Client: What is the target, and where does the binder sit?

Consultant: It is a bacterial protein carrying an HNH endonuclease signature motif. A nanobody is modelled against one of its helices and the neighbouring loops.

Client: Here is the target: MPRKHNTDANGSEWTEITKLEIWYKAQPISGRPSNLWRRDCCGFAIRYTDFGNRDSMYGWEIDHIYPVAKGGNDNPRNLQPLNWKNNAQKGDSLTWNCPK

And the starting nanobody: EVQLVESGGGLVQPGGSLRLSCAASGSLFGINAMAWYRQAPGKGRELVAGIFSNGQIPYADSVKGRFTISRDNAKNTLYLQMNSLRPEDTAVYYCAFLQLNRVTGRNTEYWGQGTLVTVSS

Computed backbone of the complex, before any changes:
């Protein structure tokens, strides 16, 4: 079976520490609490409490920059926070860029 | 496998200080994040402070300026210096370590059993 989205390299749920570490890689938003609101690398807003929530416009997921399907692992350097819309567009692509 | 043992908790008056220690033992290769959490009675567990692999050291807003997280790599020990303690800091404090397994590429989260801090007049 394909690995479920928003899971670690072994298909398990992300640990609490990993979720926090990767959240703090996102860009803070001036004037907003940085523990609750940030922007992904494409400038899309994300809300901490909407982790894994694809029903929210602010839902976000942890993305493997080098995809697991292509040998990527869970080293934090290989992980980034993405709004779920950007993560869905990226998929397993090695050449994905932020939407214009 | 990693084992974590917290110490340094106790009863202290408001305004007082405590220093918590978290001693780590076992197979410590690949530790890439360390954190202190706390849980007050009837409440959820919350991050107090962390040392993350990218060098960031976030603190909960409620403890900024009063608490300092640090580590001693030679002793494999994580510390939390808690100053200007308030009754609302009363909680069980847990340390947690995240380890990257280089063979499987998976992170594993380890927790201590906790140490109680009581801030009471």
């Amino acid at each position: 079976m394909p690995r479920k989205h928003n899971t670690d390299a072994n298909g398990s749920e992300w640990t609490e520490i990993t979720k926090l570490e990767i959240w703090y890689k996102a860009q803070p938003i001036s004037g907003r609490p940085s523990n609750l609101w940030r922007r992904d690398c494409c400038g899309f807003a994300i809300r901490y409490t909407d982790f894994g929530n694809r029903d929210s416009m602010y839902g976000w997921e942890i993305d493997h920059i080098y995809p697991v399907a292509k040998g990527g692992n869970d080293n934090p350097r290989n992980l980034q926070p993405l709004n779920w819309k950007n993560n869905a567009q990226k998929g397993d692509s090695l050449t994905w860029n932020c939407p214009k | 496998e990693v084992q974590l043992v917290e110490s340094g908790g106790g009863l202290v008056q408001p305004g007082g200080s405590l220093r918590l220690s978290c001693a780590a033992s076992g197979s410590l290769f690949g530790i890439n994040a360390m954190a202190w959490y706390r849980q007050a009675p009837g409440k959820g567990r919350e991050l107090v402070a962390g040392i993350f692999s990218n060098g960031q050291i976030p603190y909960a807003d409620s403890v900024k300026g009063r608490f300092t997280i640090s580590r001693d790599n030679a002793k494999n020990t994580l510390y939390l210096q808690m100053n200007s303690l308030r009754p609302e800091d009363t909680a069980v404090y847990y340390c947690a370590f995240l380890q990257l397994n280089r063979v499987t590429g998976r992170n594993t989260e380890y927790w201590g059993q906790g140490t109680l801090v009581t801030v009471s007049s």

Which residues meet?

Consultant: Numbering runs sequentially along each chain, without an antibody scheme. The site centres on target I17, T18, L20, E21 and Y24 in the helix, with T15 and the D74 to P76 stretch alongside. All structures and binding changes here are computed, and none is confirmed by measurement. Substitutions are in the binder, and each design is compared with the template, the best so far.

Client: Would you expect N32R to help this binder engage the target?

Consultant: No, predicted engagement seems unaffected. In CDR1, arginine rests against target P76 as asparagine does, while binder G105 and N107 lose hydrogen bonds to the target D74 backbone. The starting sequence stays the template.

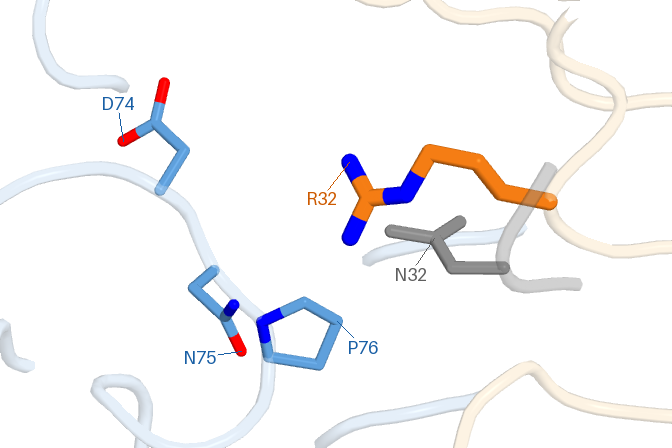
N32R near target D74, N75 and P76, with the old side chain gray, the new one orange and target residues blue. Here and below, any dashes link polar atoms that lie close in one sampled model; the text follows the consensus of the predictions, so the two can differ.

Client: So if I introduce A96V/G105Y/R106M/E109L, does binding go down?

Consultant: Yes, it is predicted to drop, with no reliable pose. These CDR3 residues originally touch target N10, T15, I17 and D74. Leucine cannot reproduce binder E109's hydrogen bond to the target I17 backbone, but any of the four could be responsible.

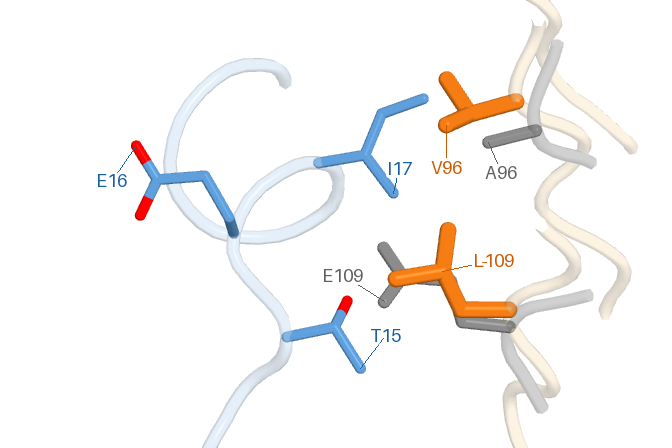
E109L and A96V beside target T15, E16 and I17.

Client: Choose one label for F29P: beneficial, detrimental, or neutral.

Consultant: Neutral, as predicted. Neither residue at this CDR1 position keeps steady contact with the target. A few contacts with target I17 and D74 disappear elsewhere, apparently at little cost.

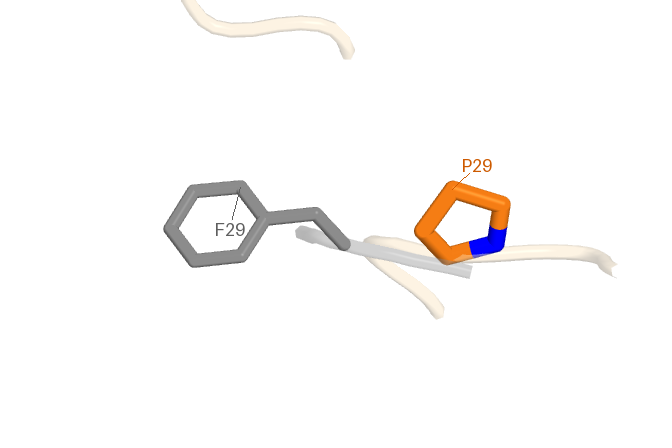
F29P, with no target residue close enough to draw.

Client: Does F97W/E109R strengthen how the binder holds onto the target?

Consultant: No, predicted binding gets weaker, and the pose becomes uncertain. Binder F97 only grazes target I17, whereas E109 lies against T15 and I17. Reversing its charge may disrupt that fit, though the larger tryptophan could also interfere.

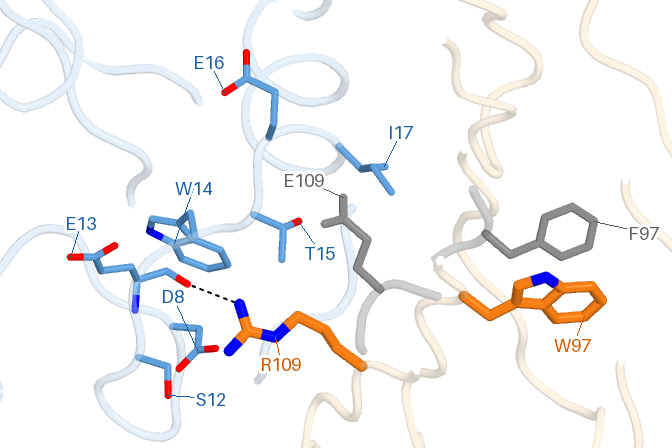
E109R and F97W with target D8 and S12 through I17.

Client: How is the thermodynamic favourability of binding affected by F52R/S53K/A96L/F97L?

Consultant: It goes down in the prediction, and no dependable pose emerges. In the template's CDR2, F52 covers target L20, E21 and Y24, and S53 hydrogen-bonds to E21. Two long, charged side chains may suit that partly nonpolar surface poorly, but the leucines near target I17 could contribute.

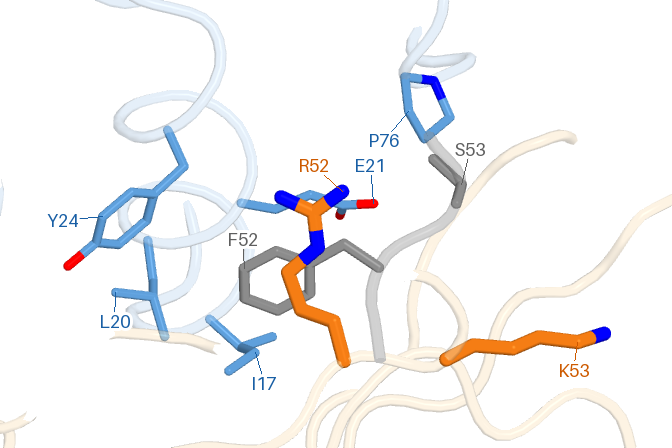
F52R and S53K near target I17, L20, E21, Y24 and P76.

Client: Does G105H make this binder a better binder?

Consultant: No, it is predicted to be much the same. This CDR3 position swaps a backbone hydrogen bond with target D74 for packing against N73, seemingly an even trade.

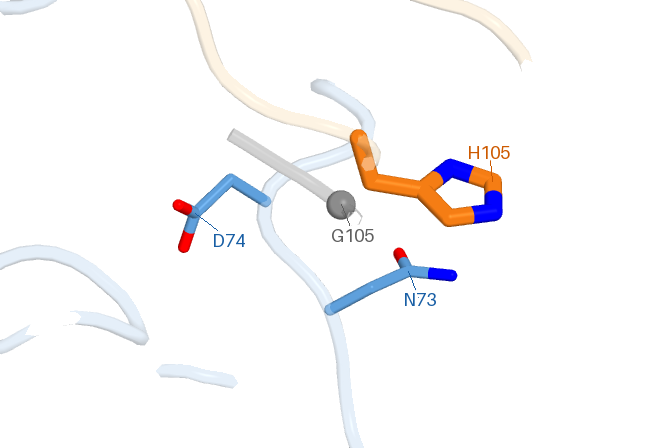
G105H beside target N73 and D74.

Client: Would you expect F29S/N32F/A33K/F52Y to help engagement?

Consultant: No, it should hinder it, according to a prediction that finds no convincing pose. Binder A33 just brushes target I17 and E21, so lysine may not fit there. Tyrosine also adds a hydroxyl where binder F52 meets the helix. Neither effect is isolated.

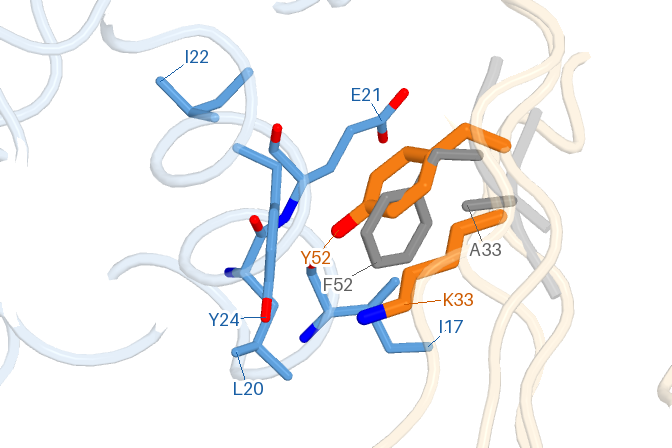
F52Y and A33K laid onto the template's pose, near target I17, L20, E21 and Y24.

Client: If I introduce Q56Y/E109M, does binding go down?

Consultant: Yes, the model has it dropping and cannot place the binder securely. Binder Q56 and E109 hydrogen-bond to the target backbone at Y24 and I17 respectively. Replacing both may loosen the two ends of the helix contact.

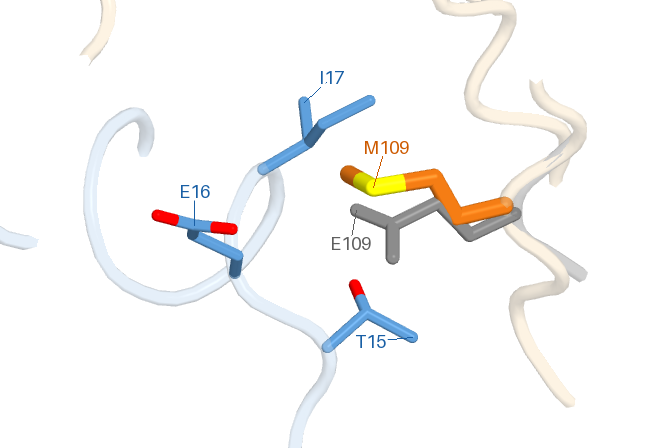
E109M laid onto the template's pose, beside target T15, E16 and I17.

Client: Is F52H beneficial, detrimental, or neutral?

Consultant: Detrimental, by prediction, with the pose left unresolved. Histidine is more polar than phenylalanine, so I infer that it makes a poorer partner for target L20 and Y24.

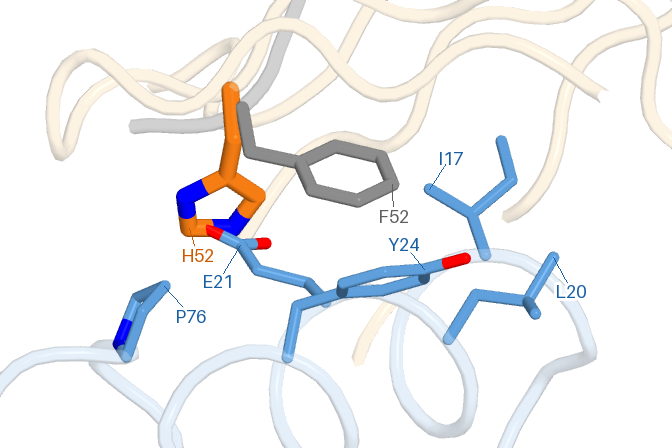
F52H laid onto the template's pose, near target I17, L20, E21, Y24 and P76.

Client: Does F97I strengthen the binder's hold?

Consultant: No, predicted binding stays roughly where it was. Both side chains merely skim target I17, so there seems little to gain or lose. The template is still the starting sequence.

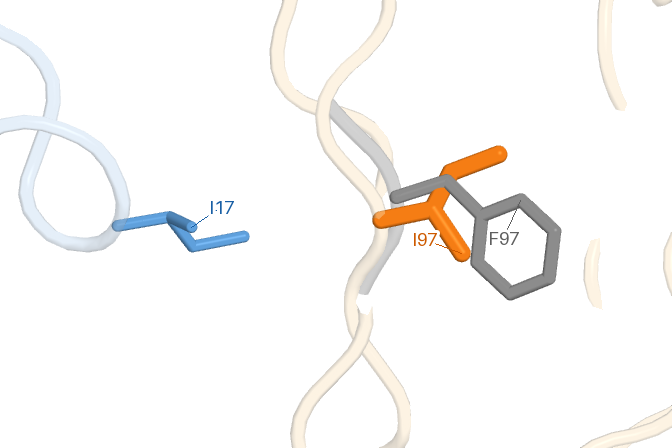
F97I beside target I17.

Client: How does F52L affect the favourability of binding?

Consultant: It goes up greatly in the prediction, and this becomes the template. Leucine keeps the packing on target L20 and Y24 but drops that on E21. Elsewhere, binder L100 reaches target P76 and E109 hydrogen-bonds to T15, while contacts from binder Y37 and R106 fade. A smaller, still nonpolar side chain may let the binder seat better.

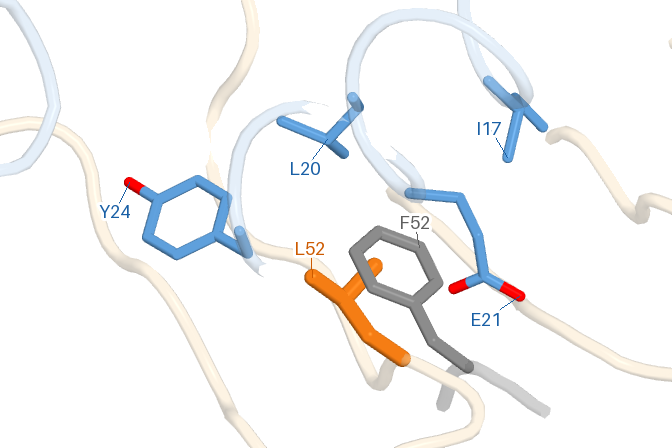
F52L with target I17, L20, E21 and Y24.

Client: Does Q56V/F97W/R106N/E109Y make it a better binder?

Consultant: No, a far worse one is predicted, without a trustworthy pose. It removes binder Q56, which bonds to target Y24, and E109, which now bonds to T15 and the E16 and I17 backbone. Those losses are plausible causes, though the four changes cannot be separated.

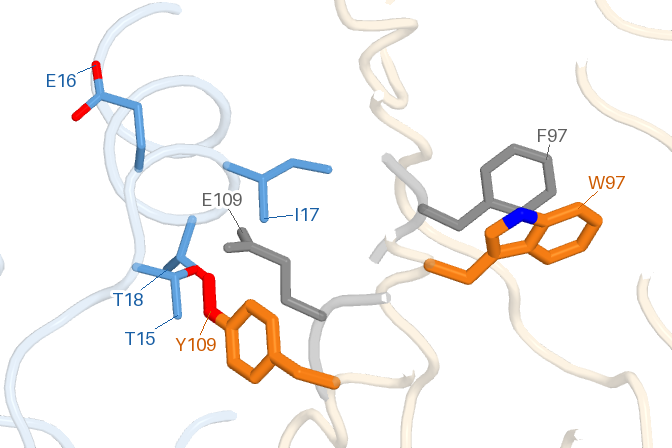
E109Y and F97W near target T15, E16, I17 and T18.

Client: Would you expect A33V/N107R to help engagement?

Consultant: Yes, it is predicted to help, and both enter the template. Binder N107 bonds only to the target D74 backbone. Arginine keeps that bond and reaches further, hydrogen-bonding to T18 and forming a salt bridge with E21. Valine adds packing on target I17, while binder S53 loses its bonds to E21. The arginine looks important, but this design cannot divide the credit.

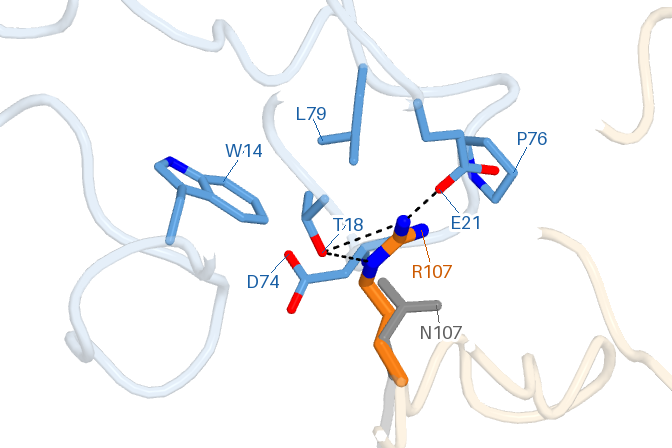
N107R among target W14, T18, E21, D74, P76 and L79.

Client: So if I introduce G30N/N32R/Y59I/L100S, does binding go down?

Consultant: No, predicted binding goes up, and all four join the template. Binder R32 turns asparagine's hydrogen bond with target E21 into a salt bridge, which it does not form in the starting background. S100 keeps target P76 but gives up N75, which gains a bond from the binder R102 backbone. Binder N30 and I59 make no lasting contact. The charge pairing is a plausible contributor, though it is not isolated.

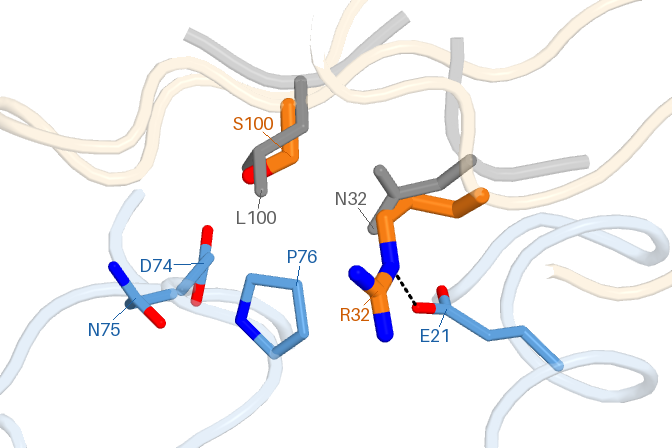
N32R and L100S near target E21, D74, N75 and P76.

Client: Choose a label for R102Y/R107F.

Consultant: Strongly detrimental, in the prediction. Binder Y102 packs against target N75, but the backbone bond there is lost. F107 touches target W14, T18, D74, P76 and L79, yet forfeits arginine's salt bridge and hydrogen bonds. Broader packing apparently does not compensate.

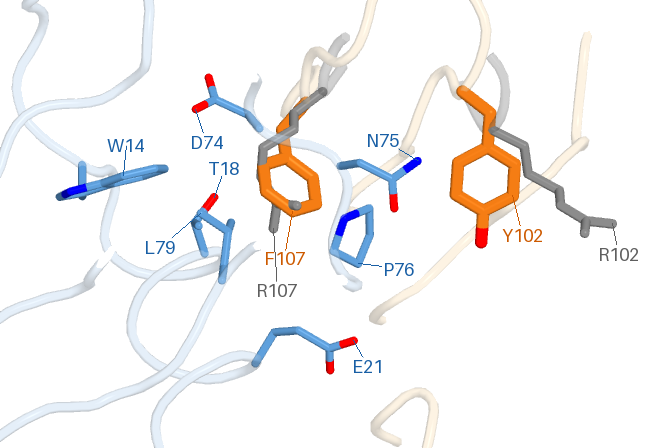
R107F and R102Y with target W14, T18, E21, D74, N75, P76 and L79.

Client: Does R107N strengthen the hold?

Consultant: No, modelled binding gets weaker. Restoring asparagine keeps the bond to the target D74 backbone but loses T18, E21 and L79. This isolates the arginine's value and suggests that its reach and charge matter.

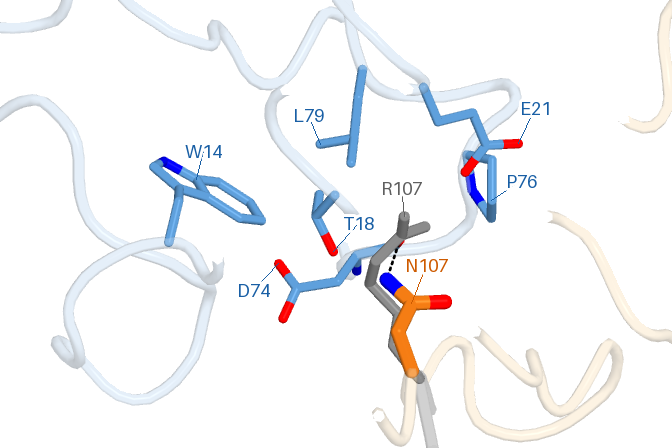
R107N among target W14, T18, E21, D74, P76 and L79.

Client: How does R107F alone affect the favourability of binding?

Consultant: It goes down sharply in the prediction. The ring contacts target T18, P76 and L79 but offers no polar bonds, and binder R102 and T104 lose their backbone bonds to target N75 and N73. Asparagine probably costs less because it preserves the D74 bond.

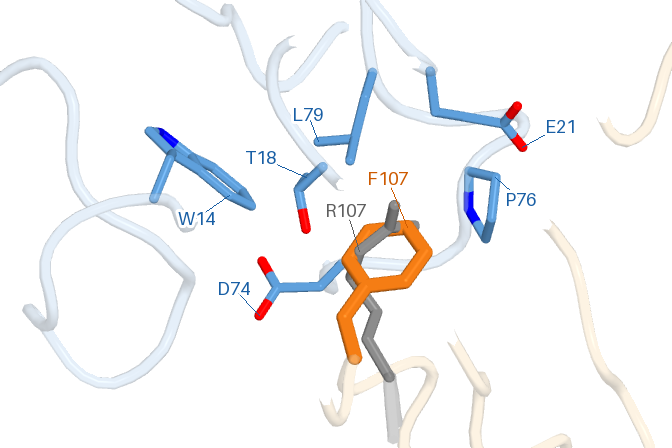
R107F among target W14, T18, E21, D74, P76 and L79.

Client: Does L98W/N101L/R102S/G105T make it a better binder?

Consultant: No, the prediction is far worse, and no credible pose is found. Binder L98 sits against target I17 and E21, where tryptophan may be too bulky. The other three lie along the target N73 to N75 loop and could share the blame.

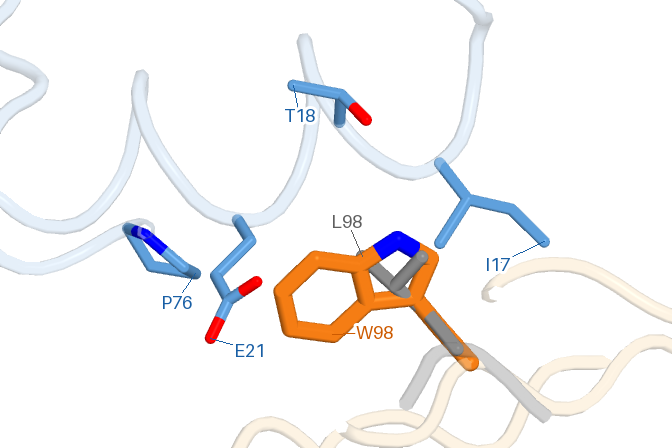
L98W near target I17, T18, E21 and P76.

Client: Which design is best overall?

Consultant: The template carrying G30N/N32R/A33V/F52L/Y59I/L100S/N107R. It is predicted to bind far better than the start, with a confidently modelled interface.

Its sequence is: EVQLVESGGGLVQPGGSLRLSCAASGSLFNIRVMAWYRQAPGKGRELVAGILSNGQIPIADSVKGRFTISRDNAKNTLYLQMNSLRPEDTAVYYCAFLQSNRVTGRRTEYWGQGTLVTVSS

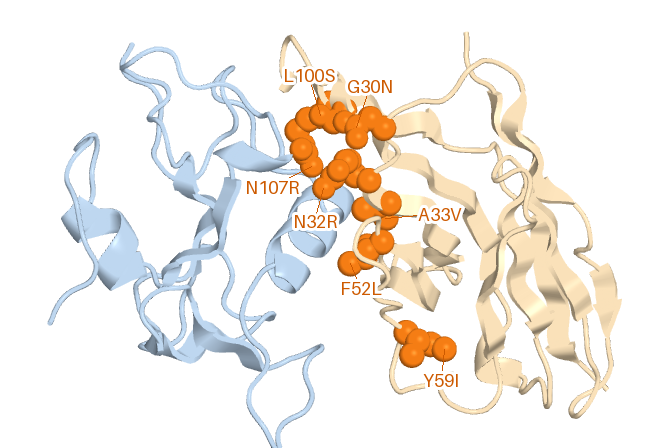
The final complex, with the target pale blue, the binder pale orange and side chains that differ from the start as orange spheres.

Client: What does this target want from a binder?

Consultant: The predictions favor positive charge around target E21, above all from binder R107, which also bonds to T18 and D74. Binder R32 supplies another salt bridge, though its own benefit is unproven.

They favor modest nonpolar side chains along the helix: binder L52 most clearly, with L47 and P58 covering target L20 and Y24, and V33 and L98 against I17. Binder Q56 and E109 provide hydrogen bonds at either end, and every design replacing them fares worse, although always alongside other substitutions.

They disfavor histidine or a return to phenylalanine at binder position 52, and asparagine or especially phenylalanine at 107. Combinations that add bulk near target I17 also deserve caution.